# Interface substitutions in a minibinder against an Asp23/Gls24 family protein

The target is an Asp23/Gls24 family envelope stress response protein from Streptomycetaceae.

Target sequence: MHLVGVLLTAATGGSAGARPTVGAVLSALDSVTSARDGVEHLHVHITPRGVRLTFYLAGCDLTDAVGRAIAIAHRAVAGPTALARFAVADFNVLDRPAGPRRDTH

Starting binder sequence: SEELYQELASEVEDQVKDFGLSEKVKKLVRRLITLEFSMNFPYVDPNDEEEVERAISKIVRRVVKAARHIAEATNN

Folding the sequences together gives this model.
């Protein structure tokens, strides 16, 4: 299970509209997400500057999870959804991969 | 090592050059390269050419796959 954050910010000059609701954001993302993406859960945090998404992804390595999260976010902002006035600004990894332990010299 | 990082980055960039990535997406891909490098290369012996080649090849495949997912979402 990997946790990937994606930050959406208002697209160029688009500050006139009301902030989306959490429900509208979830609906937008659901409309562009398939079961094959491996999204187990999605958390949405709405801020004055934009929307922070947290994707919970299973069945993939961390790099694949990041790619999937970013791709889903791009589909949402590109489509006729409540997120269309946003752009994908950044991502961050919120979990630590299970794997190599730190080795010191 | 900076040299290994640049080799990794150069190979990824070469393999994704035709994906039609925007400049913003290229920055995200570069951050993904940096993430992969930071996770894997501290544990790779830079003098073991076979180990280095395997590590680069594996990371390139993973990052290129991720970049293709993003490209398909933005260029369709």
């Amino acid at each position: 299970m990997h946790l990937v954050g994606v930050l959406l910010t208002a697209a160029t000059g688009g500050s006139a509209g009301a902030r989306p609701t959490v429900g509208a954001v979830l609906s937008a993302l659901d409309s562009v997400t398939s079961a094959r993406d491996g999204v187990e859960h999605l958390h949405v945090h709405i801020t004055p500057r934009g929307v922070r998404l947290t994707f919970y992804l299973a069945g993939c390595d961390l790099t694949d999870a990041v790619g999937r999260a970013i791709a889903i976010a791009h589909r949402a902002v590109a489509g006729p959804t409540a997120l269309a006035r946003f752009a994908v600004a950044d991502f961050n990894v919120l979990d630590r991969p299970a794997g190599p332990r730190r080795d010191t010299h | 090592s900076e040299e290994l990082y640049q080799e990794l980055a150069s190979e990824v960039e070469d393999q994704v050059k035709d994906f039609g990535l925007s400049e913003k997406v290229k920055k995200l891909v570069r951050r993904l390269i940096t993430l992969e490098f930071s996770m894997n290369f501290p544990y790779v012996d830079p003098n073991d050419e076979e180990e280095v080649e395997r590590a680069i090849s594996k990371i390139v495949r993973r990052v290129v796959k991720a970049a293709r997912h993003i490209a398909e979402a933005t260029n369709n």

All structures and binding outcomes described here are computational predictions, and none has been measured experimentally.

## Binder helices 2 and 3 along the target helix

The first step, R62H in binder helix 3, is predicted to weaken binding greatly, and the starting design remains the parent sequence. Histidine rests against target T63 just as arginine does. Elsewhere, binder L35 gains contact with target V93, while binder I70 loses contact with target G67. These small shifts do not readily explain so large an effect. One possibility is that a short, mostly neutral side chain suits the acidic surroundings of target D61 and D64 less well than a long, positively charged one.

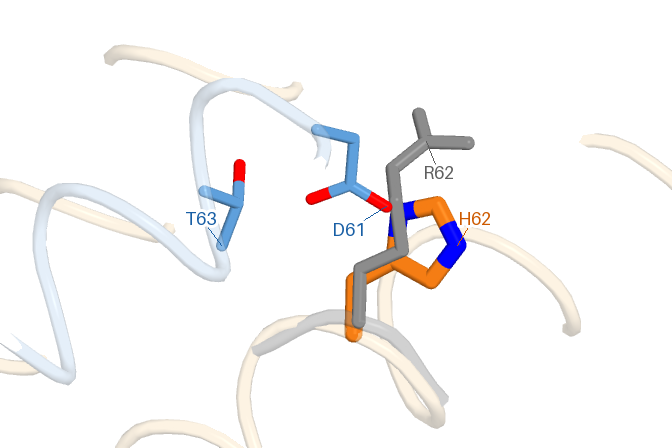
R62H beside target D61 and T63, with the old side chain in gray, the new one in orange and the target residues in blue. Throughout, dashed lines are the polar contacts of just the one model drawn; a bond that most other predictions lack is treated as absent in the text.

With I70L, further along binder helix 3, the design is expected to be a much weaker binder, so isoleucine stays. In the parent sequence, binder I70 lies against G67 and I70 of the target helix, where the glycine leaves room for a close approach. The variant cannot be placed reliably on the target, leaving its contacts unknown. Since the two side chains are equal in size and similarly hydrophobic, the particular shape of leucine, which forks further from the backbone, may fit poorly here.

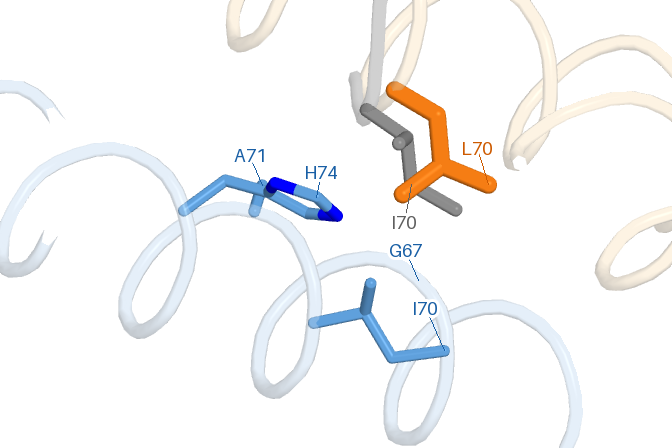
The binder substitution I70L, shown with target G67, I70, A71 and H74.

L35G, in binder helix 2, underperforms in silico by a wide margin and is discarded. The leucine only grazes target L62 and V93, and the variant has no dependable docked arrangement, so direct contacts say little about the cause. Glycine removes the hydrophobic side chain and makes the backbone more flexible, which may destabilize a helix that presents several other residues to the target.

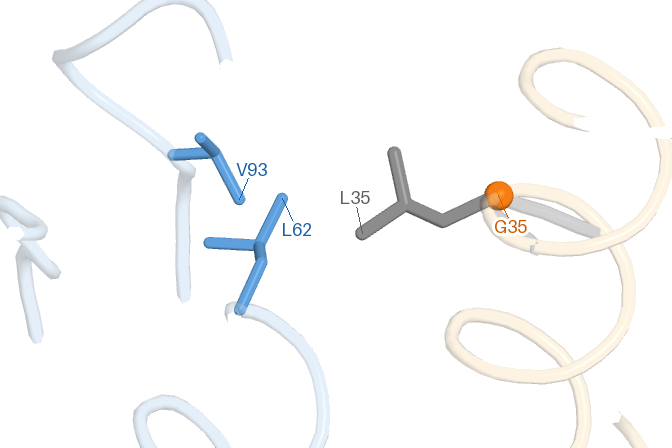
L35G near target L62 and V93, with the variant superimposed on the pose of the parent sequence.

Back in binder helix 3, R62K leaves predicted binding about the same, and the parent sequence keeps its arginine. Lysine preserves the contact with target T63 and forms a salt bridge with the target loop residue D61, while binder A73 loses touch with target R75. Taken together with the histidine variant, this suggests that a long, positively charged side chain matters more at position 62 than the exact group carrying the charge.

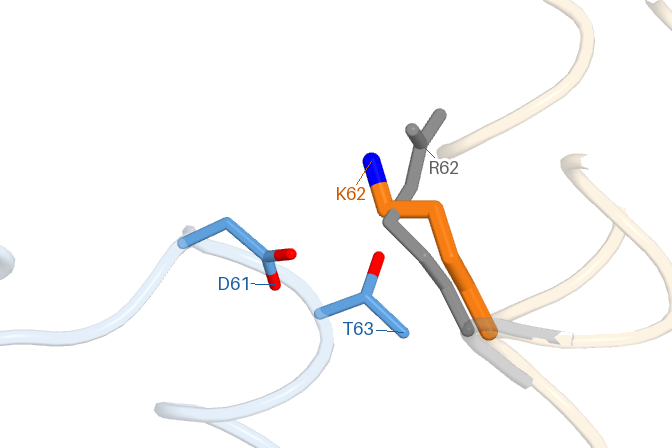
R62K alongside target D61 and T63.

## The surface between the target helix and strand

The substitution L28F, in binder helix 2, is predicted to strengthen binding and enters the parent sequence. Leucine contacts target I70 in the helix and D90 in the strand. Phenylalanine retains both and also reaches target V88 and F91, so its broad ring plausibly covers more of the hydrophobic surface between these two elements. Elsewhere, binder L35 settles against target L62 and binder R62 forms a salt bridge with target D61, although binder E36 also comes near D61, a potentially repulsive pairing.

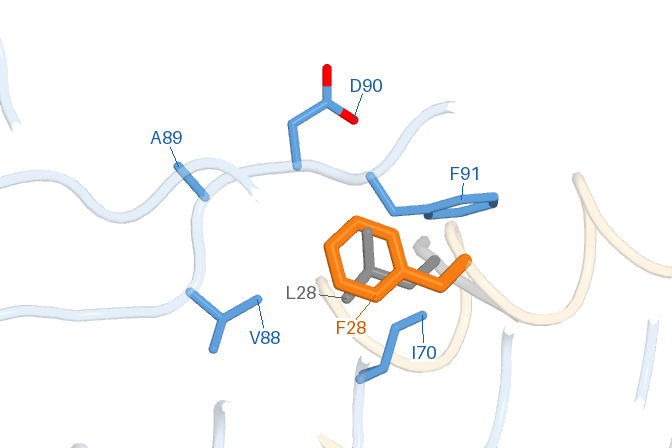
L28F among target I70, V88, A89, D90 and F91.

When the same binder position undergoes F28I, the modelled interaction gets much weaker, and phenylalanine is retained. Isoleucine still touches target I70 and F91 but no longer reaches V88 or D90, and binder K24 loses a contact with target A89. All three residues examined at position 28 are hydrophobic, so that property alone appears insufficient. The reach and flat face of the aromatic ring are the likelier advantage.

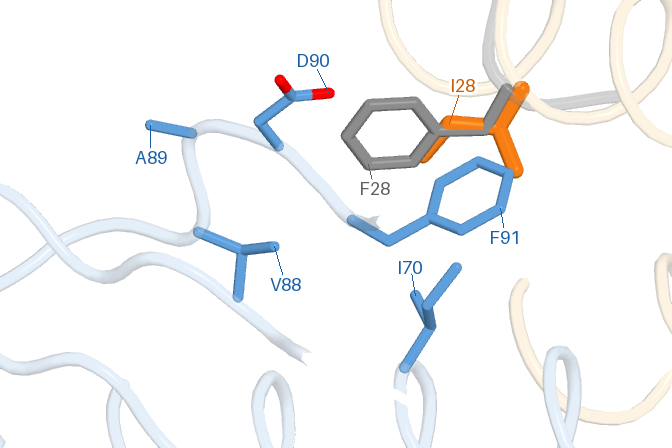
F28I with target I70 and the strand residues V88 to F91.

With V25Y, about one turn earlier in binder helix 2, the design is predicted to bind more tightly, and the parent sequence now carries both Y25 and F28. Valine makes only marginal contact with target H74. Tyrosine lies against target I70, H74 and V88 and also forms a hydrogen bond with H74. It probably suits this site because its ring can cover nonpolar side chains while its hydroxyl offers a partner to the histidine.

Other contacts shift in the same step. Binder L32, R62 and K65 gain packing against target F91, D61 and D64, respectively, whereas binder K24 and L35 lose theirs against target A89 and L62. The benefit therefore cannot be assigned to the hydrogen bond alone.

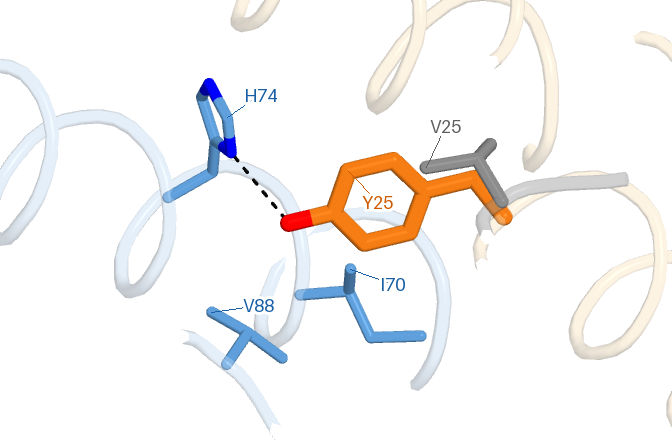
V25Y next to target I70, H74 and V88.

## Positions facing target T63 and V88

A66Y, in binder helix 3, is predicted to weaken binding severely and is not carried forward. Alanine sits directly against target T63, and its single methyl group allows the two helices to lie close together. No trustworthy placement emerges for the tyrosine variant. A reasonable inference is that the ring is too bulky for this space, and that enlarging a side chain helps only where the target leaves room for it.

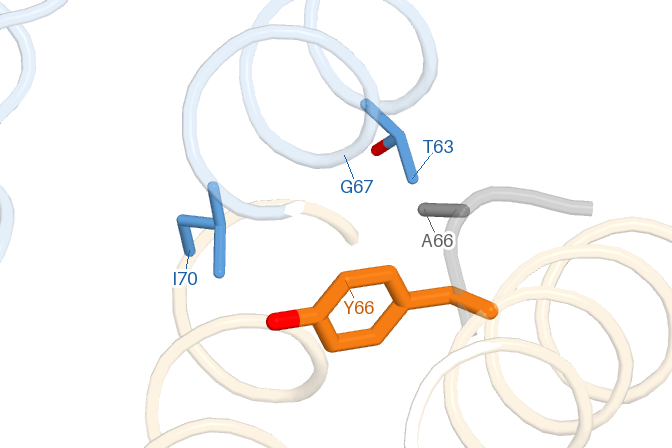
A66Y opposite target T63, G67 and I70.

The next step, K24F in binder helix 2, makes no appreciable difference to predicted binding, so lysine remains. The lysine rests on target V88 and forms a hydrogen bond to its backbone. Phenylalanine gives up that bond but contacts both V88 and A89. The added nonpolar contact may roughly compensate for the lost polar one, giving two comparable ways to meet this part of the strand.

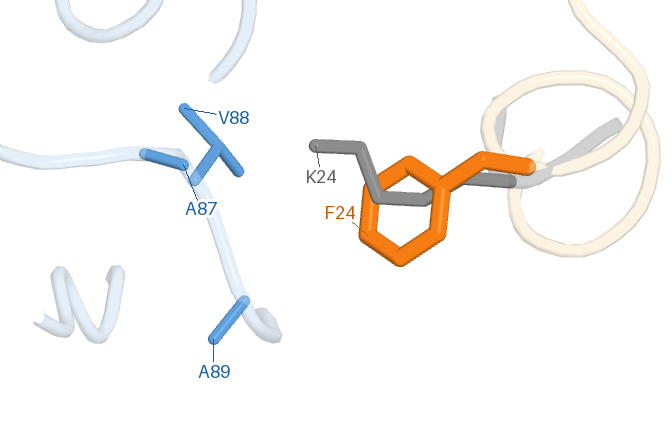
K24F beside the target strand residues A87, V88 and A89.

## The ends of binder helices 2 and 3

N40M, late in binder helix 2, performs on a par with the parent sequence in silico and is not adopted. Neither asparagine nor methionine maintains contact with the target. A more hydrophobic side chain presumably offers little when it has no surface to settle against.

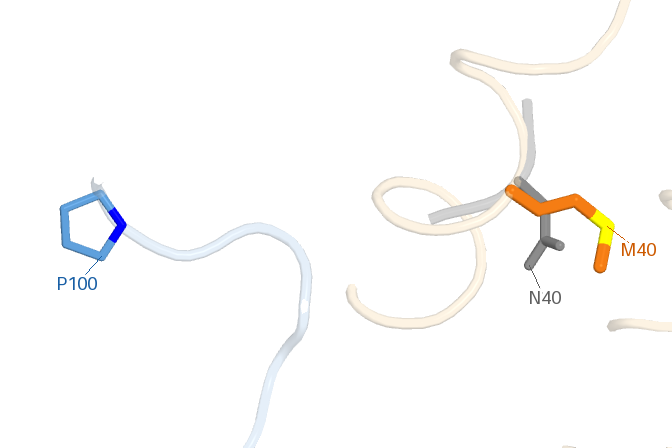
N40M, with target P100 drawn.

Near the end of binder helix 3, T74E leaves the modelled interaction essentially unchanged, and threonine is kept. Both side chains lean on target H74. Although glutamate can in principle form a hydrogen bond or salt bridge with histidine, neither appears here, which may be why the added charge brings no advantage.

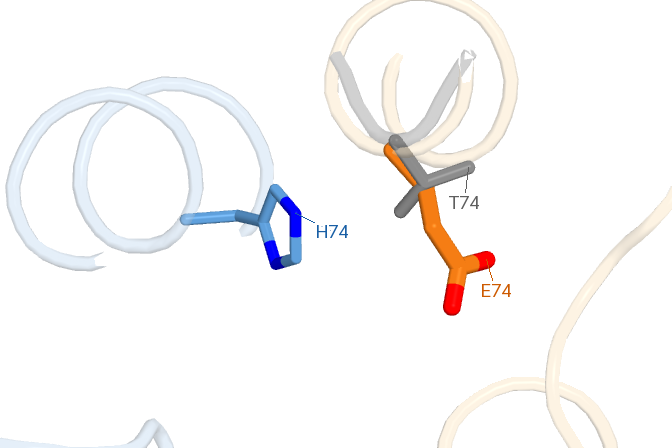
The binder substitution T74E beside target H74.

A design carrying N40W in helix 2 is expected to bind about as well as the parent sequence, which stays as it is. Even the large indole ring of tryptophan finds no lasting contact with the target, just as asparagine finds none. The salt bridge between binder R62 and target D61 disappears without evident cost, suggesting that this particular pairing is dispensable.

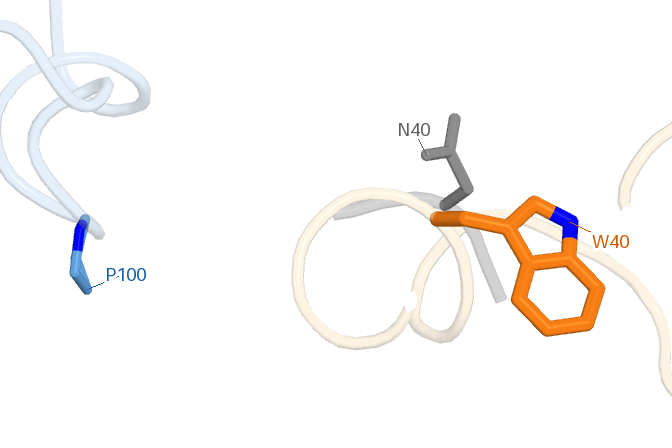
N40W in relation to target P100.

Predicted binding also holds steady with I70M in binder helix 3, and isoleucine is retained. Methionine keeps the contact with target I70 but not that with G67, and binder T74 ceases to touch target H74. The contrast with I70L suggests that a flexible, unbranched chain can adapt where leucine cannot. However, leucine is assessed without Y25 and F28 and methionine with them, so the different parent sequences may also contribute.

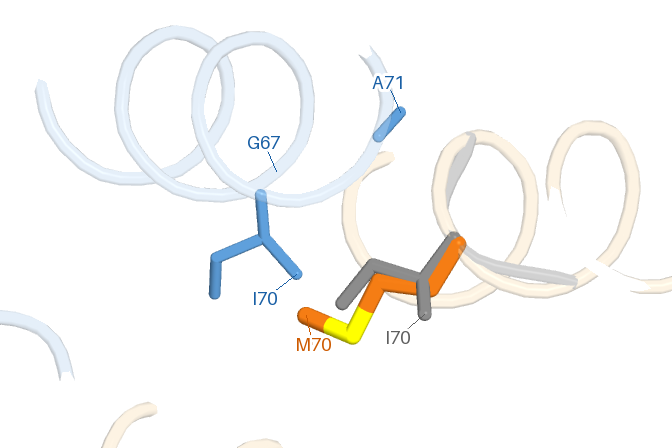
The binder substitution I70M facing target G67, I70 and A71.

N40L, in binder helix 2, neither outperforms nor underperforms in silico, and asparagine stays. Like the residue it replaces, leucine has no persistent partner on the target. Hydrophobic side chains of quite different shapes thus give the same result, consistent with position 40 lying outside the working interface.

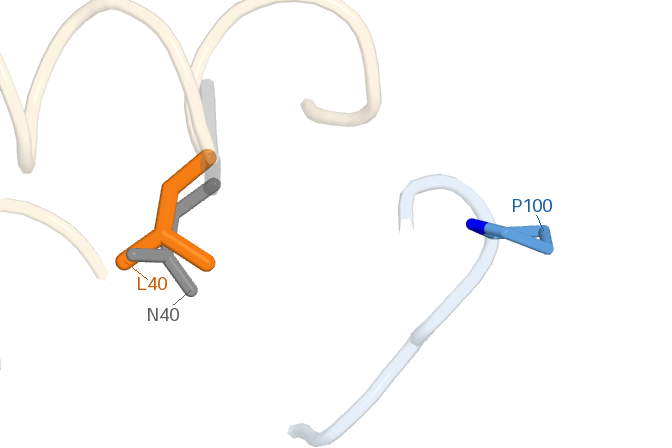
N40L, shown with target P100.

## The region around target L62 and T63, and the binder surface

Shortening an acidic side chain in binder helix 2 through E36D has little effect on predicted binding, and the parent sequence keeps glutamate. Glutamate packs against target T63 and hydrogen-bonds to it, but lies close to the like charge of target D61. Aspartate keeps the hydrogen bond while losing both the packing and the close approach to D61. Binder L32 also loses contact with target T63 and F91, and binder R62 loses its salt bridge with D61. Reduced repulsion may offset these losses.

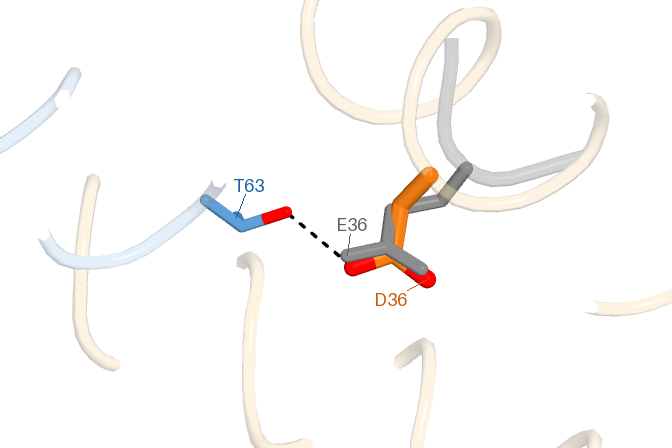
E36D next to target T63.

With M39S, also in binder helix 2, the modelled interaction is about as strong as before, and the substitution is not taken up. Methionine lies against target L62, whereas the small, polar serine makes no sustained contact. This hydrophobic contact therefore seems to contribute little, a reminder that a residue can touch the target without being important to the complex.

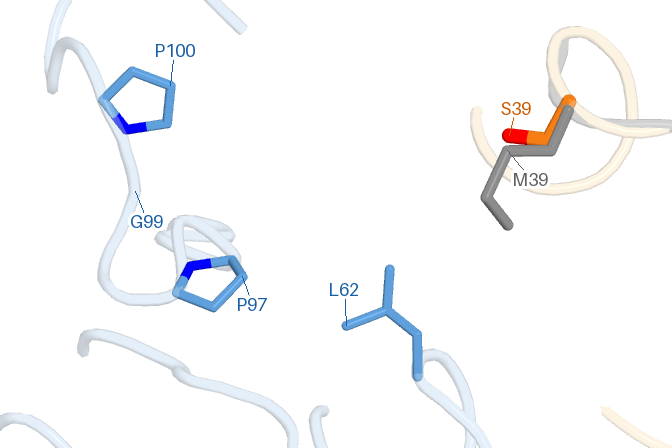
M39S with target L62, P97, G99 and P100.

The charge reversal E50K, early in binder helix 3, is predicted to leave binding much as it is, so glutamate remains. Neither side chain engages the target, and the position is probably too distant for the sign of its charge to matter.

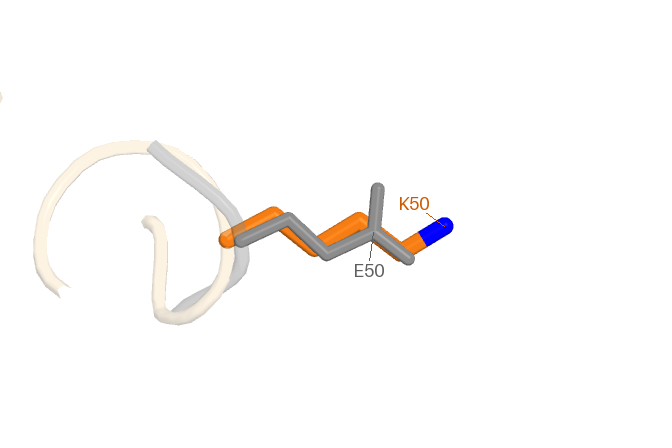
E50K on the binder, with no target residue near enough to be drawn.

## The interface as a whole

The best design of the series combines V25Y and L28F. It is expected to be a much stronger binder than the starting design, and its interface is predicted with confidence.

Final binder sequence: SEELYQELASEVEDQVKDFGLSEKYKKFVRRLITLEFSMNFPYVDPNDEEEVERAISKIVRRVVKAARHIAEATNN

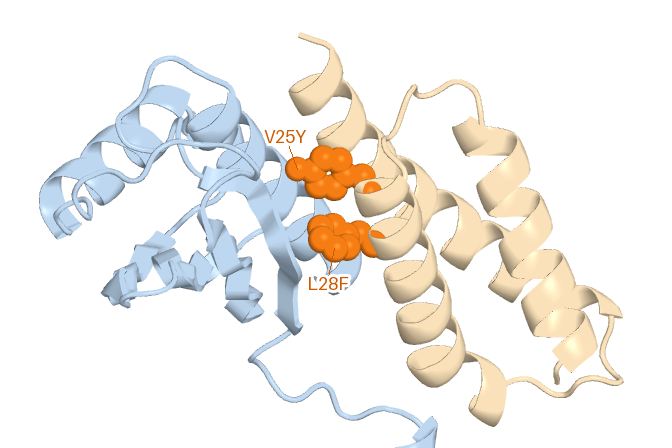
The whole final complex, with the target in pale blue, the binder in pale orange and the substituted side chains Y25 and F28 as orange spheres.

The predictions favor aromatic side chains on binder helix 2 where it spans the target helix and strand: tyrosine at position 25 against target I70, H74 and V88, and phenylalanine at 28 against target I70, V88, D90 and F91. On helix 3, they favor arginine or lysine at 62 near target D61 and T63, a small residue such as alanine at 66, and isoleucine or methionine at 70 against target I70.

Several unvaried binder residues complete the modelled interface, although their individual importance is untested. R31 forms a salt bridge with target D90 and a hydrogen bond to the F91 backbone, L32 covers target T63, V66 and F91, K65 and H69 make polar contacts with target D64, and A73 rests on target A71 and H74. Binder positions 24, 36, 39, 40, 50 and 74 tolerate the substitutions examined without gaining from them. The choices to avoid, according to the predictions, are isoleucine at 28, glycine within the helix at 35, histidine at 62, a bulky ring at 66 and, at least in the starting background, leucine at 70.